# Substitutions in a minibinder against annexin

The target is an annexin from Mortierellaceae.

Target sequence: MAPAIPPELTFDLQNIHTAIGYAVADQEALVNIIGRREYQQLVTIARQYKASYGVDLSAELDRKIIGSLGSLLAGACQHKVIAEVQYLHKAGKSNRKYETLRKKDTAIEVFCEILVGSTSEEIEELKEAYTAVHQSDLKEHVLSFCKLEETKKFFTAILEPKEEKPFENLEESIEKLRKLLEEAKDLNKTLEYISSLTTAQVHTLVRTYNSIHRKAHVVTTIEKNFTHKGEILDLLLYTVMQGADPARHVALRFEESMEGLGTNEDHLSRLVIRNRGKFMEKVKAAYHMDYNRTLADRIRGDTSGLYSHLVCHLIHQTI

Starting binder sequence: MSDEEIEDLLAQLAAEILSVALRRRRDDRDDRDDDDDDRRERSMARSARSAAQEFADRLRRRRR

None of these binders has been made or tested; all structures and binding effects are computed predictions.

## Q12D/E16F

What happens when Q12 and E16, on the binder's first helix, become aspartate and phenylalanine?

Prediction: A large loss against the starting design. Q12 originally hydrogen-bonds to the backbone of target C77 and H79, while E16 hydrogen-bonds to target Q86 and rests against V133. The variant cannot be placed reliably on the target, and either substitution could be responsible.

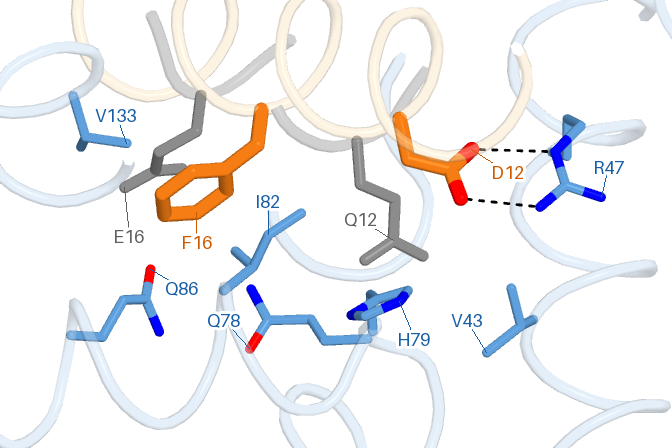
Q12D/E16F near target H79, Q86 and V133, with old side chains in gray, new ones in orange and target residues in blue. In every panel, a dashed line is a polar contact in that particular model; some don't hold up in repeat predictions, and the text doesn't count them.

## L9E

How does glutamate fare in place of the first helix's L9?

Prediction: It is predicted to bind far worse. Leucine nestles against target H79, V81 and I82, whereas the glutamate variant has no dependable bound structure. Burying a charge against this largely nonpolar patch is probably costly.

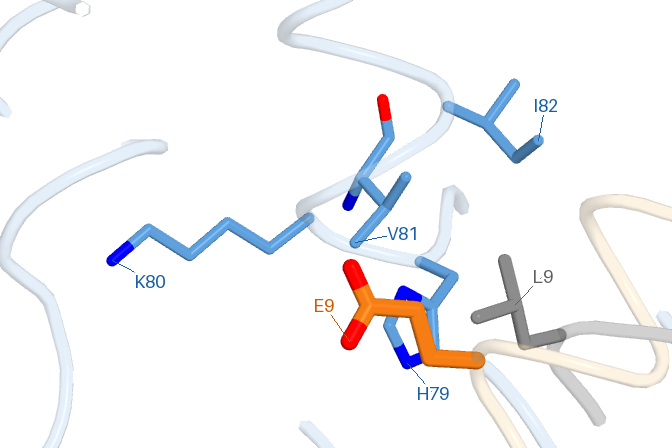
L9E, overlaid on the earlier design's pose, beside target H79, V81 and I82.

## R58A

What follows from trimming R58, on the binder's second helix, to alanine?

Prediction: The variant comes out behind. Arginine forms a salt bridge with target E128, but the short, uncharged alanine makes no lasting contact, which likely explains the loss. Elsewhere, binder L9 loses target V81, while binder E5 and D8 gain packing against target Q40 and R47, respectively.

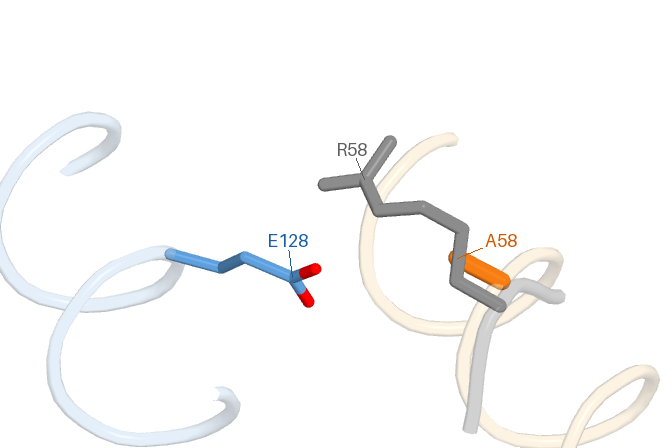
R58A beside target E128.

## F55W

What does tryptophan do in place of the second helix's F55?

Prediction: Modelled binding is sharply reduced. Phenylalanine lies against target E128 and A129; with tryptophan, no convincing complex emerges. Both are aromatic, so the larger ring system may simply not fit.

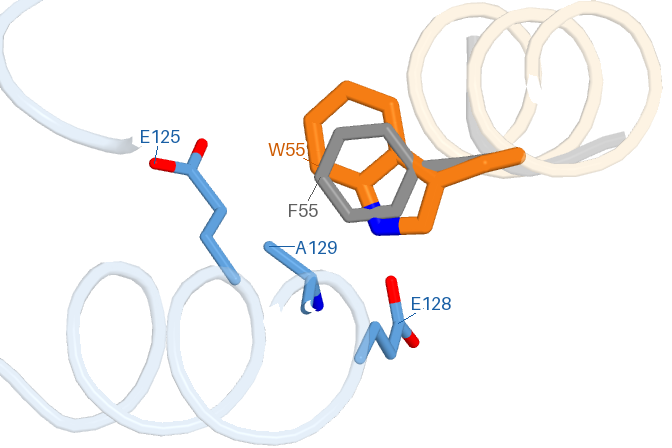
F55W with target E125, E128 and A129.

## E4S/E16D

What if the binder's E4 becomes serine and E16 becomes aspartate?

Prediction: This is a much poorer predicted binder. E4 only grazes target Q40 and T44, whereas E16 engages target Q86 and V133. The variant's placement is uncertain. Aspartate keeps the charge but may be too short to reach Q86, though E4S could also contribute.

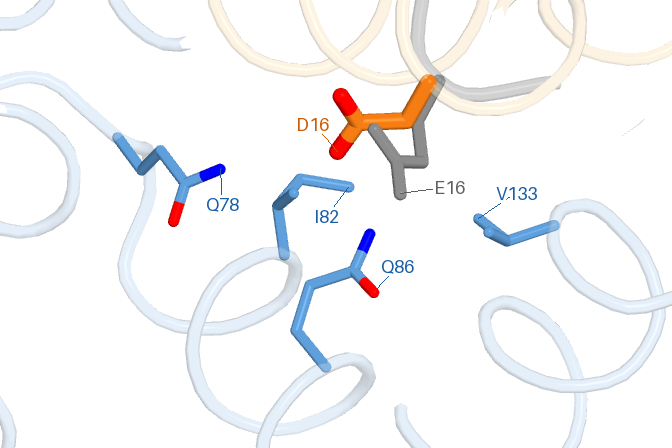
E16D near target I82, Q86 and V133.

## E16Q/I17S

How does the binder respond to glutamine at 16 and serine at 17?

Prediction: It falls far behind the running best. E16Q removes the charge facing target Q86, and I17S removes a hydrophobic side chain that covers target A132 and V133. No trustworthy bound arrangement remains, and the two effects cannot be separated.

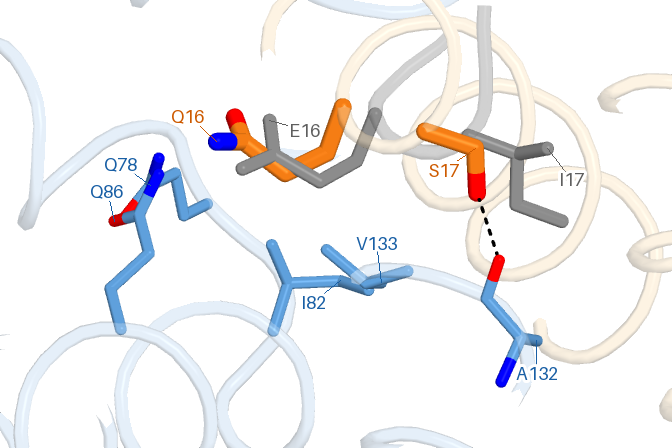
E16Q/I17S near target Q86, A132 and V133.

## E5F/D8I

What comes of replacing the first helix's acidic E5 and D8 with phenylalanine and isoleucine?

Prediction: Computed binding is essentially unchanged, and the starting design stays the running best. E5 hydrogen-bonds to target H79; F5 instead leans on target Y39, Q40 and V43. D8 touches target V43, hydrogen-bonds to Q40 and forms a salt bridge with R47; I8 simply sits against V43 and R47. New nonpolar contact may offset the lost polar bonds.

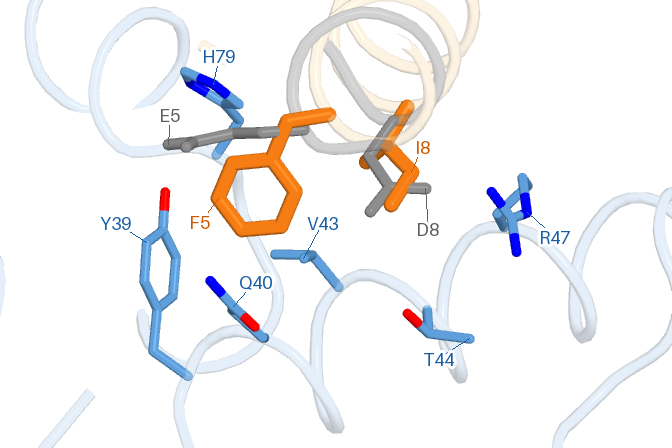
E5F/D8I among target Y39, Q40, V43, R47 and H79.

## Q12E

What is the effect of turning the binder's Q12 into glutamate?

Prediction: A large predicted loss. The variant finds no well-defined position on the target. Glutamine's amide can donate hydrogen bonds and glutamate's carboxylate cannot, so the links to the backbone of target C77 and H79 plausibly need a donor.

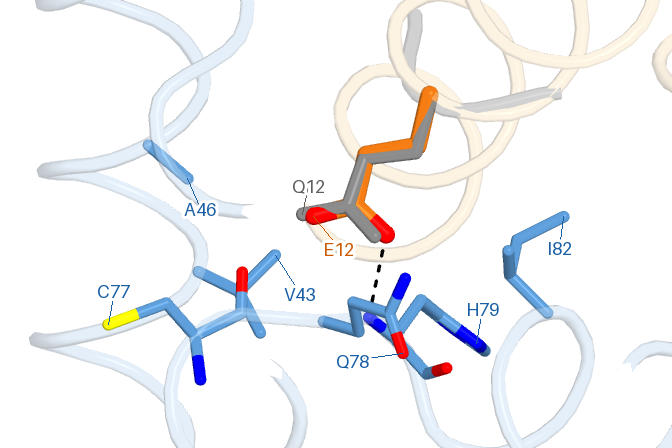
Q12E beside target C77, Q78 and H79.

## D8Y/V20F

How do tyrosine at 8 and phenylalanine at 20 affect the first helix?

Prediction: The variant is predicted to bind worse. Y8 trades aspartate's polar bonds for hydrogen bonds to the backbone of target C77 and Q78, and contacts target Y39, V43, A46, R47, Q78 and H79. F20 presses on target V133, H134 and Q135, a region valine scarcely reaches. However, binder Q12 and E16 lose their packing against target H79 and Q86, respectively. Either ring may be disturbing its neighbours.

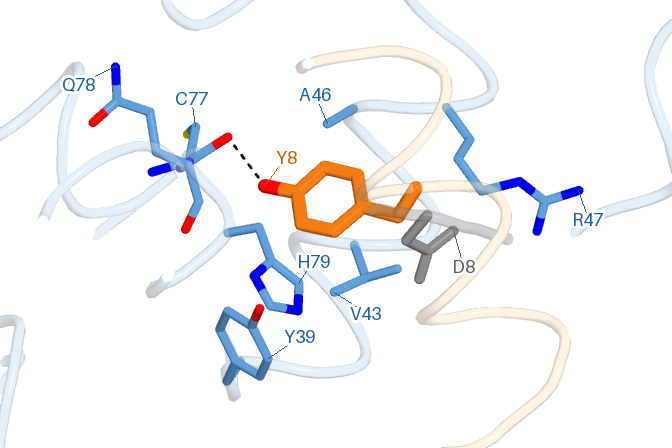
D8Y among target V43, R47, C77, Q78 and H79.

## M1V/E16D

What happens when valine replaces the binder's first residue and aspartate replaces E16?

Prediction: It comes out far behind. M1 only brushes target H79 and E125, and the variant has no reliable docking arrangement. E16D has now fared badly alongside two different peripheral substitutions, suggesting that the shortened side chain opposite target Q86 and V133 is the cause.

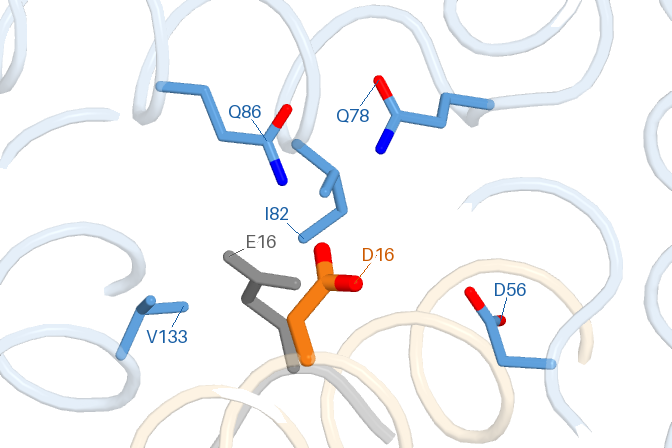
E16D with target I82, Q86 and V133.

## S19R

What does arginine do in place of the first helix's S19?

Prediction: A predicted gain, making this variant the running best. Serine has no persistent contact, and arginine only skims target Q86. Neighbouring binder V20 now settles against target V133 and H134, so the benefit may be indirect; arginine's own contacts do not explain it.

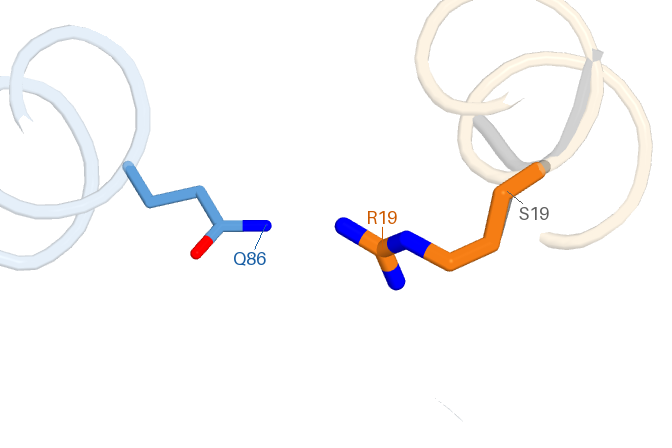
S19R beside target Q86.

## E5P

With S19R carried forward, how does proline fare at binder position 5?

Prediction: Expected binding is greatly reduced. In this background, both glutamate and proline make only glancing contact with target Q40 and H79. Yet the binder shifts, and its L9 loses target V81. Proline lacks a backbone NH and may distort the start of the helix.

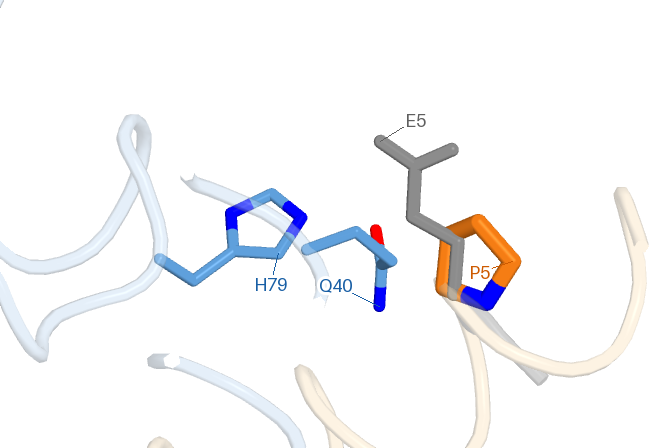
E5P near target Q40 and H79.

## E16T/R58N

What if threonine replaces the binder's E16 and asparagine replaces R58?

Prediction: This is a poorer predicted binder than the running best. T16 keeps glutamate's contact with target I82 and V133 but loses the hydrogen bond to Q86. N58 hardly reaches target E128, and the salt bridge is gone. Binder R19 now pairs with target D56 and touches A59, while binder V20 loses target H134. The missing polar bonds probably outweigh the additions.

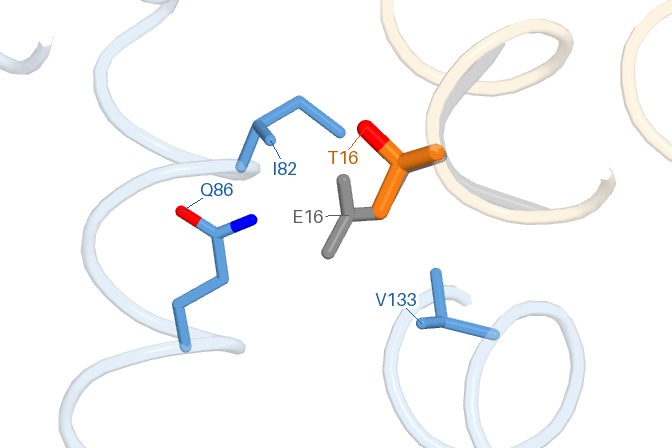
E16T with target I82, Q86 and V133.

## D8F/D30G

What results from phenylalanine at binder position 8 and glycine at loop position 30?

Prediction: The variant comes out ahead and becomes the running best. F8 gives up aspartate's bonds to target Q40 and R47 and spreads across target V43, A46, R47, Q78 and H79, while binder A11 loses touch with R47. Position 30 makes no stable contact before or after. The ring's broader packing is the likelier cause, although neither substitution is tried alone.

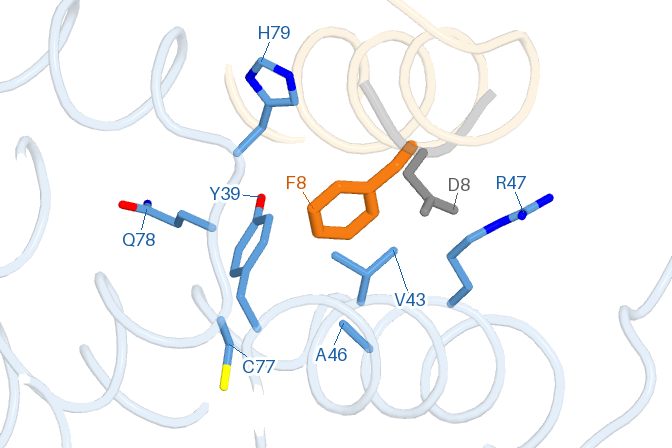
D8F among target V43, A46, R47, Q78 and H79.

## The final design: D8F/S19R/D30G

The best design overall carries D8F/S19R/D30G. It is predicted to bind far better than the start, with a confidently modelled interface.

Final sequence: MSDEEIEFLLAQLAAEILRVALRRRRDDRGDRDDDDDDRRERSMARSARSAAQEFADRLRRRRR

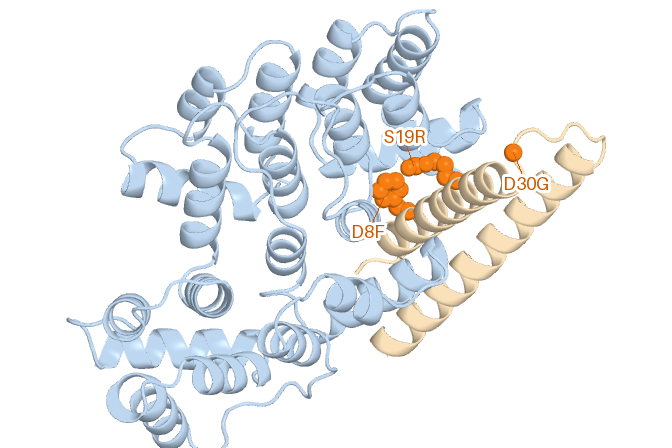
The final complex, with the target in pale blue, the binder in pale orange and D8F/S19R/D30G as orange spheres.

## What this target wants

Along the binder's first helix, the predictions favor nonpolar side chains at 9, 13, 17 and 20, covering the target surface from V81 and I82 to V133 and H134. Between them, they favor glutamine at 12, bonded to the target backbone, and glutamate at 16, reaching target Q86, although 16 is never changed alone. Arginine at 19 helps. Phenylalanine at 8 appears to suit the patch around target V43, but bulk is no guarantee, as the paired isoleucine and tyrosine variants show.

On the second helix, the predictions favor phenylalanine at 55 and arginine at 58 facing target E128. Binder R62 also pairs with E128 and binder L59 touches target E125, though neither is varied.

They argue against acids at 9 or 12, shorter side chains at 16 or 58, tryptophan at 55 and proline at 5.